# Nanobody binder for a RelE/ParE family toxin

The target is a bacterial type II toxin-antitoxin system RelE/ParE family toxin.

Target sequence: MERLPKVVHNRISNRILSLENNPRPKGAKKLSARDEYRLRVGNYRILYTVSDSESAVTIIAVGHRREVYR

Starting nanobody, the first template: QVQLQESGGGLVQAGGSLRLSCAASEHTDISGPSGWFRQAPGKEREFVAAITLNSRWTYYADSVKGRFTISRDNAKRTQYLQMSSLKPEDTAVYYCAAKRRDSATDPDNVELYWGQGTQVTVSS

No binder on this page has been made or tested; all structures and effects on binding are computed. Residues are numbered sequentially along each chain.

## Step 1: histidine in place of Tyr59, aspartate in place of Asn109

Tyr59 sits in the nanobody's CDR2. Its side chain hydrogen-bonds to the backbone of the target's Leu19 and Glu20, and it packs against both and against target Val57. Asn109, in CDR3, has no lasting contact with the target.

The predicted effect of the two substitutions on binding is negative, and the template is kept.

His59 reproduces the modelled contacts of Tyr59, and the backbone of Asp109 gains a hydrogen bond to target Asn14. Elsewhere, binder Pro33 loses its packing on target Leu17, and the backbone of binder Arg45 loses its hydrogen bond to target His9. Those losses may contribute, but the contacts do not settle the matter, nor which substitution is responsible.

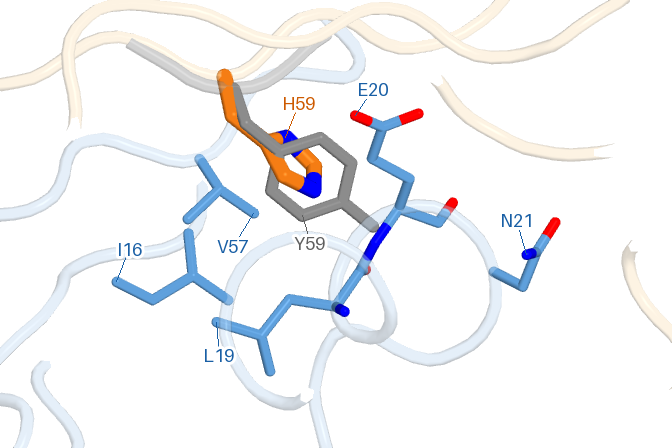
Histidine in place of Tyr59, with the old side chain in gray, the new one in orange and target residues Ile16, Leu19, Glu20, Asn21 and Val57 in blue. Throughout, dashed lines are the polar contacts of just the one model drawn; the text follows the consensus of the predictions, so the two can differ.

## Step 2: glutamate in place of Ala50, proline in place of Asn54

Both residues belong to CDR2 and touch the target only lightly: Ala50 near target Leu17, Asn54 near target Asn21.

Note: this pair is expected to weaken the complex with the target severely. Neither substitution is carried forward.

The model finds no reliable placement for the variant, so there are no new contacts to read. A plausible reason is that glutamate brings size and negative charge to a spot where a small, neutral residue lies beside a leucine. Proline may also contribute; the pair does not separate them.

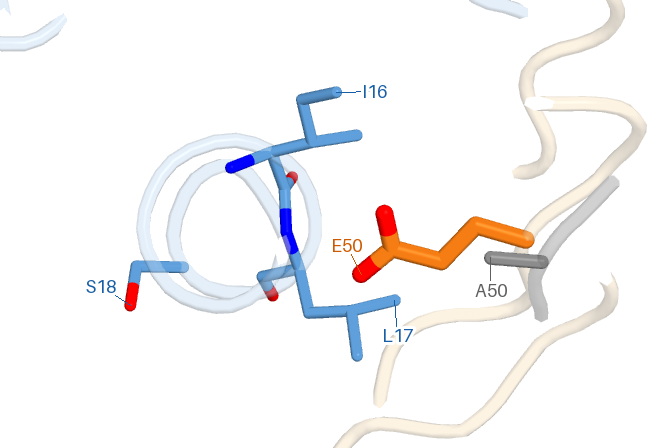
Glutamate in place of Ala50, laid onto the earlier design's pose, with target residues Ile16, Leu17 and Ser18.

## Step 3: glutamine in place of Thr58

Thr58, in CDR2, meets the target through its backbone, which hydrogen-bonds to the backbone of target Ser55 and Val57.

If glutamine goes in here, the template is predicted to be matched, more or less, as a binder of the target. It remains the template.

Gln58 keeps both backbone hydrogen bonds. Two peripheral contacts disappear: binder Glu44 on target Leu4, and binder Lys65 on target Thr58. Since the main contacts at this position come from the backbone, a longer but uncharged polar side chain probably costs little.

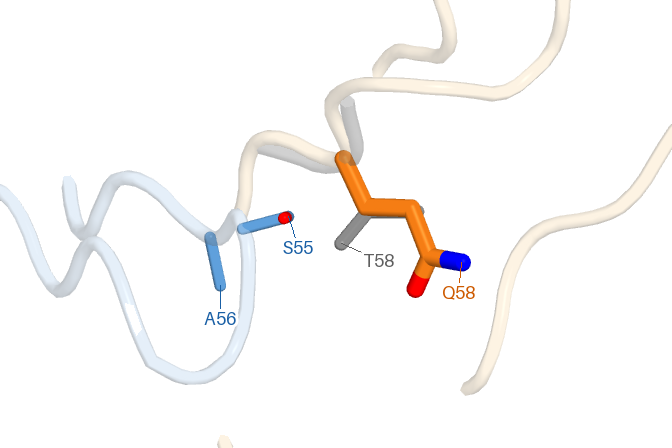
Glutamine in place of Thr58, with target residues Ser55 and Ala56.

## Step 4: isoleucine in place of Pro107, tryptophan in place of Asp108

These neighbours lie in CDR3. Pro107 grazes target Asn14, and Asp108 grazes target Arg11.

The way I see it, the predictions make this pair close to a non-event for binding. The template does not change.

The new contacts look richer. Ile107 packs against target Arg15 and its backbone hydrogen-bonds to target Asn14, while Trp108 packs against target Arg11. One possible offset is the loss of aspartate's negative charge close to a positively charged arginine.

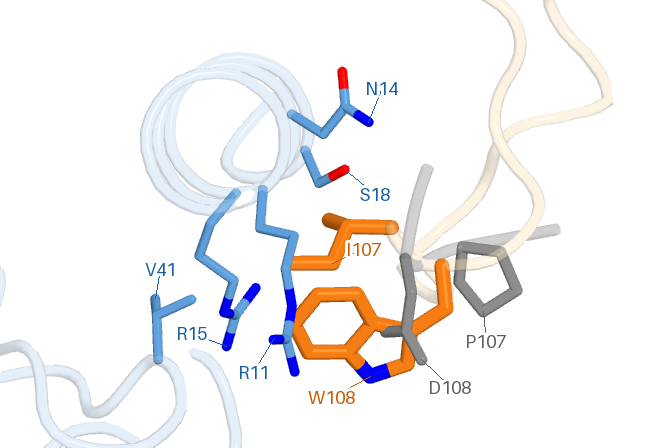
Isoleucine in place of Pro107 and tryptophan in place of Asp108, with target residues Arg11, Asn14, Arg15, Ser18 and Val41.

## Step 5: tyrosine in place of Pro33, serine in place of Glu111

Pro33, in CDR1, packs against target Leu17 and Glu20. Glu111, in CDR3, makes no lasting contact with the target.

Once both substitutions are introduced, the binder is predicted to become a weaker one, so the template carries on without them.

Tyr33 keeps the packing on Leu17 and Glu20 and adds a hydrogen bond to target Asn14; Ser111 still contacts nothing. The one listed loss is the backbone hydrogen bond from binder Arg45 to target His9. The contacts do not explain the result well: an extra hydrogen bond in the model does not guarantee a better predicted binder.

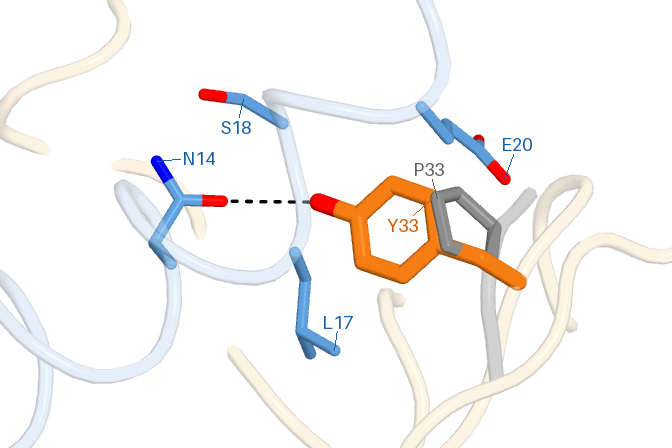
Tyrosine in place of Pro33, with target residues Asn14, Leu17, Ser18 and Glu20.

## Step 6: glutamate in place of Ala50, valine in place of Tyr59

Ala50 again starts from a light touch on target Leu17. Tyr59 starts from its side-chain hydrogen bonds to the backbone of target Leu19 and Glu20, and from its packing on those two residues and Val57.

Once this pair is in the sequence, affinity is predicted to be far lower. Both substitutions are dropped.

As in step 2, no placement can be trusted. Valine has neither the aromatic ring nor the hydroxyl of tyrosine, so it cannot replace those side-chain hydrogen bonds, which is a likely part of the loss. Glu50 is common to both variants without a reliable placement, though it is never tried alone.

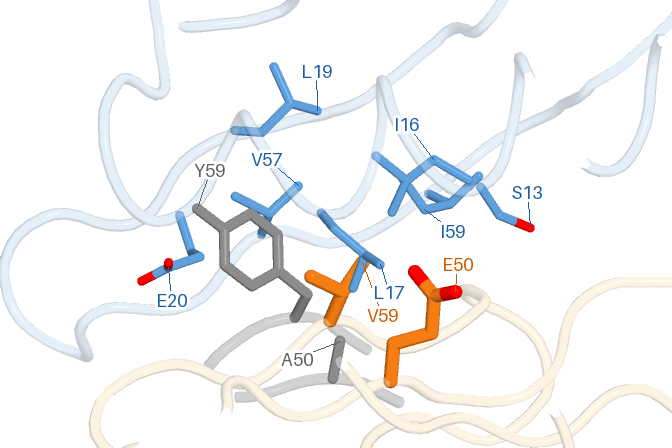
Valine in place of Tyr59 and glutamate in place of Ala50, with target residues Ser13, Ile16, Leu17, Leu19, Glu20, Val57 and Ile59.

## Step 7: aspartate in place of Asn54, leucine in place of Glu111

Asn54, in CDR2, lightly touches target Asn21. Glu111, in CDR3, still has no lasting contact.

The predicted effect of this pair on binding is positive. Both substitutions are carried forward, and the new template has Asp54 and Leu111.

The contacts at the two positions hardly change: Asp54 lightly touches target Asn21, and Leu111 has no lasting partner. They therefore do not explain the gain, and it cannot be assigned to either substitution.

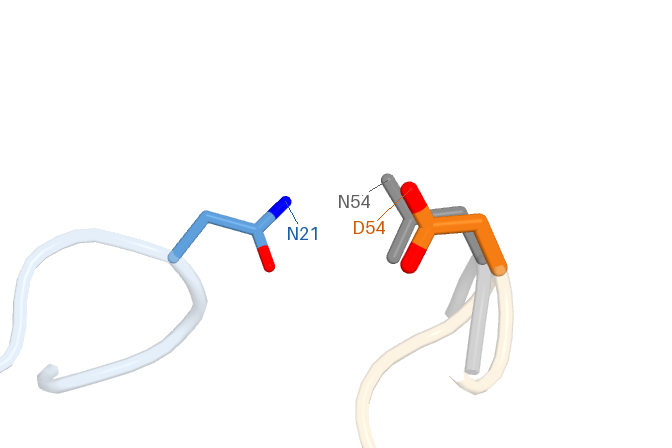
Aspartate in place of Asn54, with target residue Asn21.

## Step 8: methionine in place of Arg56, phenylalanine in place of Tyr59

In the current template, Arg56 of CDR2 brushes target Asn21 and Ser55. Tyr59 hydrogen-bonds through its side chain to the backbone of target Leu19 and Glu20, and packs on Leu19 and Val57.

Note: this pair is expected to weaken the complex with the target. The template stays in place.

Phe59 still packs on target Leu19, Glu20 and Val57, but its side-chain hydrogen bonds are gone, as expected without a hydroxyl. That is a likely contributor. Met56 brushes only target Ser55. Other contacts go too, including the salt bridge between binder Lys99 and target Glu20, so the blame may be shared.

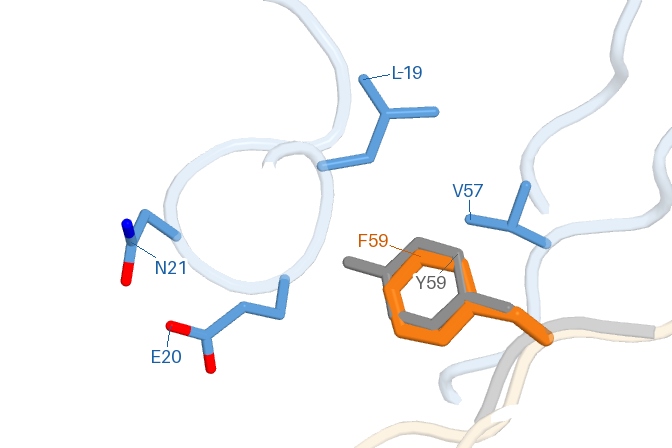
Phenylalanine in place of Tyr59, with target residues Leu19, Glu20, Asn21 and Val57.

## Step 9: serine in place of Thr52

Thr52, in CDR2, packs against target Glu20 and Asn21.

If serine goes in here, the template is predicted to be outperformed as a binder of the target. Ser52 joins Asp54 and Leu111 in the new template.

Ser52 still packs on target Glu20 and now hydrogen-bonds to target Asn21. Binder Pro107 loses its packing on target Arg15, apparently at little cost. Serine keeps the hydroxyl but is smaller than threonine, which may let it sit more favourably beside Asn21.

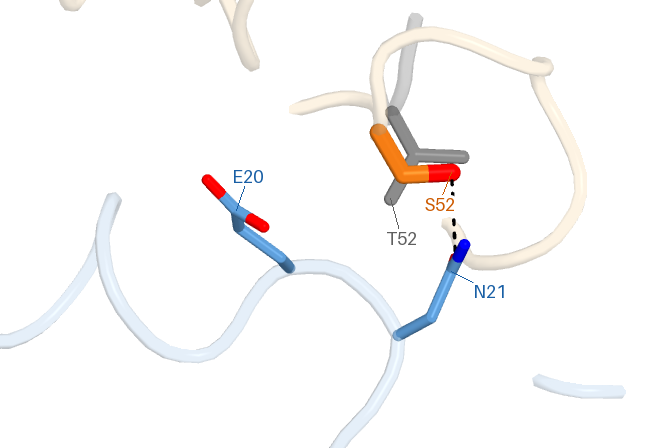
Serine in place of Thr52, with target residues Glu20 and Asn21.

## Step 10: arginine in place of Thr58

Thr58 still pairs through its backbone with the backbone of target Ser55 and Val57.

The way I see it, the predictions make arginine here a heavy loss for binding. Thr58 stays.

Arg58 keeps the backbone pairing, so the damage appears elsewhere: Ser52 and Asp54 lose their hydrogen bonds to target Asn21, and binder Trp57 loses its packing there. Glutamine was tolerated at this position, so arginine's positive charge, rather than length alone, may be the problem.

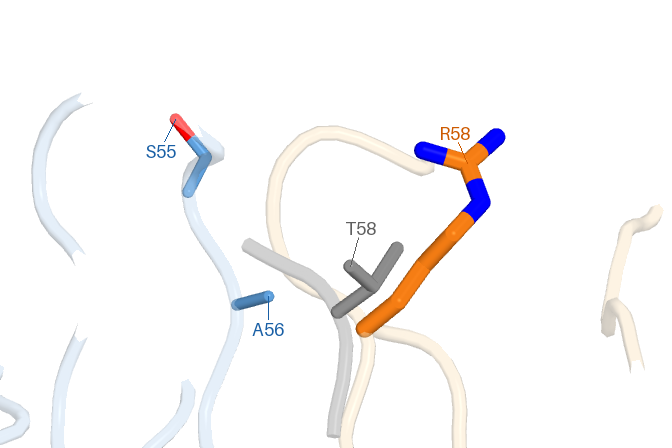
Arginine in place of Thr58, with target residues Ser55 and Ala56.

## Step 11: lysine in place of Arg56, arginine in place of Thr58

Arg56 now packs against target Asn21, while Thr58 holds its backbone pairing with target Ser55 and Val57.

Once both substitutions are introduced, the binder is predicted to become a weaker one. Neither is kept.

Lys56 only brushes target Ser55, and Arg58 retains the backbone pairing. Binder Phe37 gains packing on target Leu17, and Pro107 on target Arg15, without rescuing the design. Arg58 was already unfavourable alone, so it probably accounts for part of the loss; the share due to Lys56 is unclear.

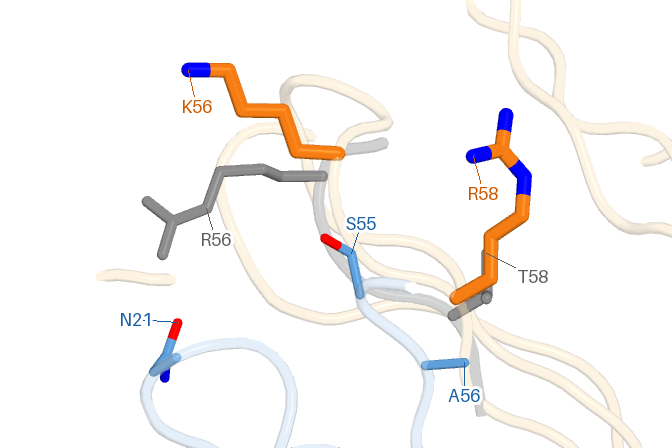
Arginine in place of Thr58 and lysine in place of Arg56, with target residues Asn21, Ser55 and Ala56.

## Step 12: glycine in place of Leu112

Leu112, in CDR3, packs against target Ser13, Asn14 and Leu17.

Once glycine is in the sequence, affinity is predicted to be far lower. The template retains Leu112.

Gly112 has no lasting contact. Neighbouring Leu111 picks up packing on target Leu17, but the contacts of Ser52, Asp54 and Trp57 with target Asn21 disappear. The simplest reading is that glycine has no side chain to fill the place of leucine.

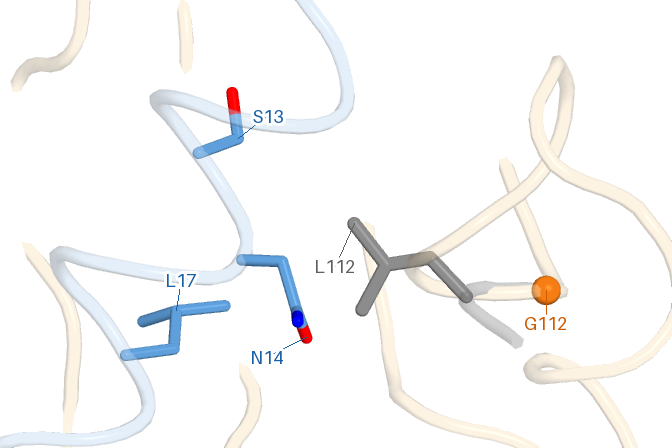
Glycine in place of Leu112, with target residues Ser13, Asn14 and Leu17.

## Step 13: tyrosine in place of Ser34

Ser34, in CDR1, is at the margin of the interface, with a faint touch on target Leu17.

The predicted effect of tyrosine here on binding is strongly negative, and Ser34 is retained.

Tyr34 touches Leu17 just as faintly. Meanwhile Asp54 and Trp57 lose their contacts with target Asn21, and Leu112 loses its packing on target Ser13. Tyrosine is much larger than serine, so it may be disturbing its surroundings.

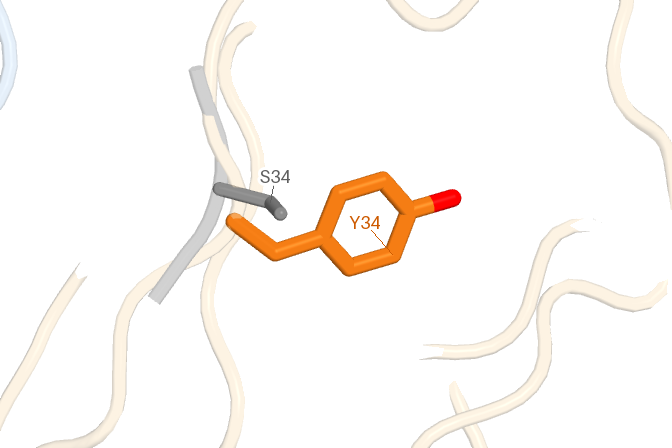
Tyrosine in place of Ser34, with no target residue close enough to be drawn.

## Step 14: serine in place of Arg56

Arg56 packs against target Asn21.

Note: serine in its place is expected to weaken the complex with the target greatly. Arg56 remains in the template.

Ser56 only brushes target Ser55, and the contacts of Ser52, Asp54 and Trp57 with target Asn21 are lost as well. Serine is probably too short to replace arginine's packing.

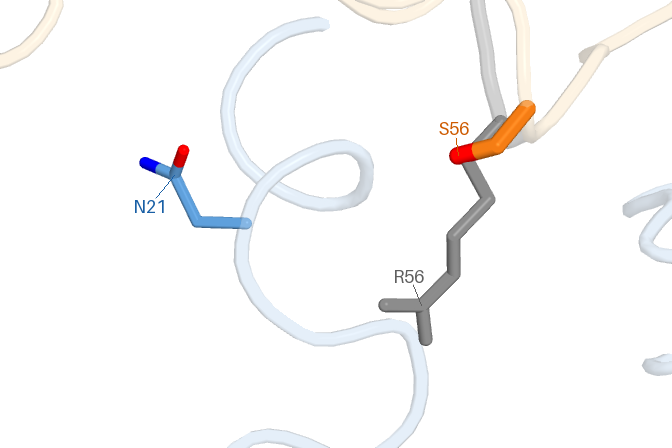
Serine in place of Arg56, with target residue Asn21.

## Step 15: tryptophan in place of Arg56, tyrosine in place of Asp108

Arg56 packs on target Asn21; Asp108 lightly touches target Arg11, Asn14 and Arg15.

If this pair goes ahead, the template is predicted to be by far the better binder of the target, and so it stands.

The variant has no reliable placement. Losing Arg56 is a reasonable suspect, since serine there was costly alone, but the part played by Tyr108 cannot be separated.

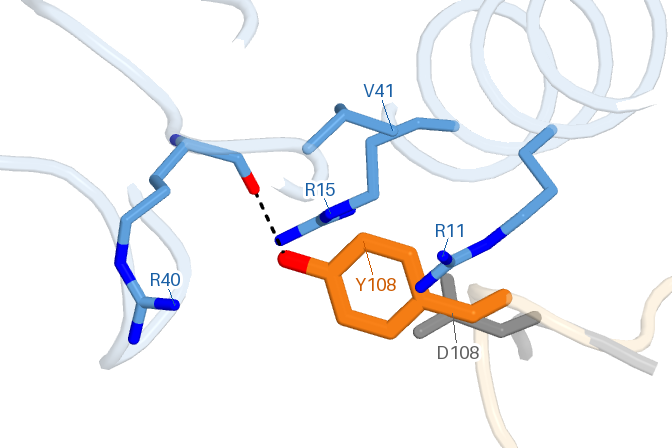
Tyrosine in place of Asp108, with target residues Arg11, Arg15, Arg40 and Val41.

## Step 16: glutamate in place of Asp108, asparagine in place of Leu112

Asp108 has its light contacts with target Arg11, Asn14 and Arg15, and Leu112 its packing on target Ser13, Asn14 and Leu17.

The way I see it, the predictions make this pair a large loss for binding. The template is unchanged.

Glu108 grazes target Val7, Asn10 and Arg11, while Asn112 has no lasting contact. The contacts of Ser52, Asp54 and Trp57 with target Asn21 vanish again. Asparagine is polar and likely a poor substitute for leucine's greasy packing, which agrees with the glycine result.

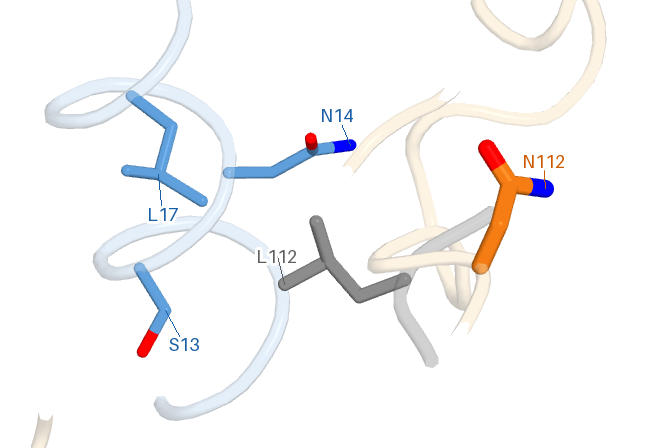
Asparagine in place of Leu112, with target residues Ser13, Asn14 and Leu17.

## Step 17: leucine in place of Ser52, isoleucine in place of Thr58

Ser52 packs on target Glu20 and hydrogen-bonds to target Asn21. Thr58 provides its backbone pairing with target Ser55 and Val57.

Once both substitutions are introduced, the binder is predicted to become a much weaker one, and neither is adopted.

Leu52 still packs on Glu20 but, lacking a hydroxyl, loses the hydrogen bond to Asn21, a likely contributor. Ile58 keeps the backbone pairing. Some contacts are gained, among them a salt bridge between binder Lys65 and target Glu54, but Asp54 loses its hydrogen bond to Asn21.

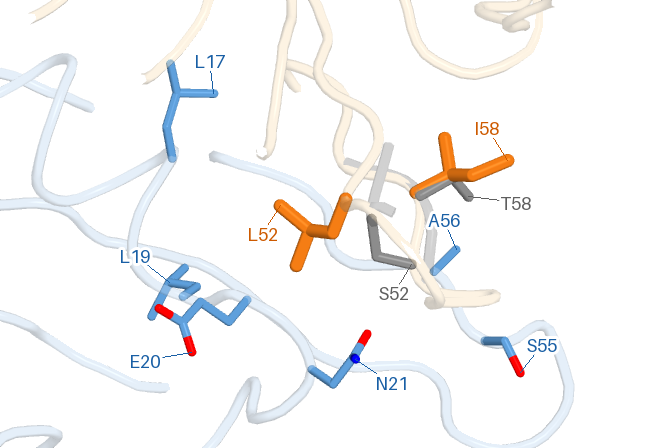
Isoleucine in place of Thr58 and leucine in place of Ser52, with target residues Leu17, Leu19, Glu20, Asn21, Ser55 and Ala56.

## The final design

The best design is the template from step 9: the starting nanobody with Ser52, Asp54 and Leu111. It is predicted to bind far better than the start, and its interface is modelled with moderate confidence.

Final nanobody: QVQLQESGGGLVQAGGSLRLSCAASEHTDISGPSGWFRQAPGKEREFVAAISLDSRWTYYADSVKGRFTISRDNAKRTQYLQMSSLKPEDTAVYYCAAKRRDSATDPDNVLLYWGQGTQVTVSS

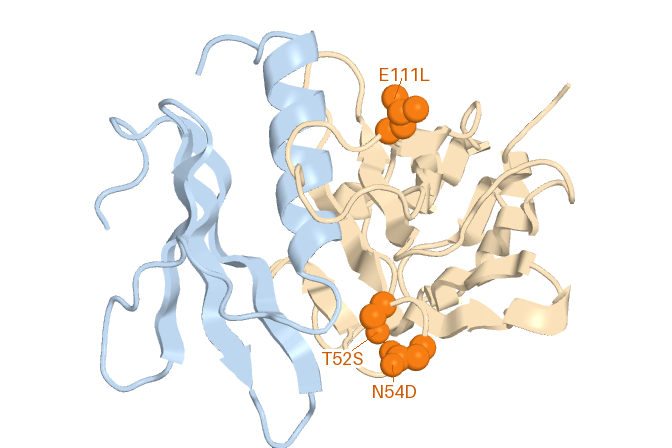
The whole final complex, with the target in pale blue, the binder in pale orange and the side chains that differ from the start as orange spheres.

## What this target wants from a binder

The predictions favor a CDR2 that is polar and compact where it meets target Glu20 and Asn21. Position 52 suits a small hydroxyl residue, with serine ahead of threonine. Aspartate at 54 belongs to a favourable pair with Leu111, so its own share is unknown. Arginine is the best residue tried at 56: serine alone is costly, and lysine, methionine and tryptophan all appear in losing pairs.

Tyrosine is favored at 59, where its ring packs and its hydroxyl can reach the target's backbone. Histidine, valine and phenylalanine all accompany losses, though never alone. Position 58 works through its backbone; threonine or glutamine serves, arginine is best avoided, and isoleucine is doubtful.

In CDR3, position 112 needs a greasy side chain such as leucine against target Ser13, Asn14 and Leu17. Positions 107 and 108 look more forgiving, since isoleucine and tryptophan together change little.

Bulk is risky where the binder is small: tyrosine at 34 is predicted to be very costly, and glutamate at 50 appears only in badly losing pairs. Pro33 is also best left alone, with the caution that its tyrosine variant was tried only alongside Ser111. Finally, added contacts are not enough by themselves; several weaker variants gain some while losing the cluster around target Asn21.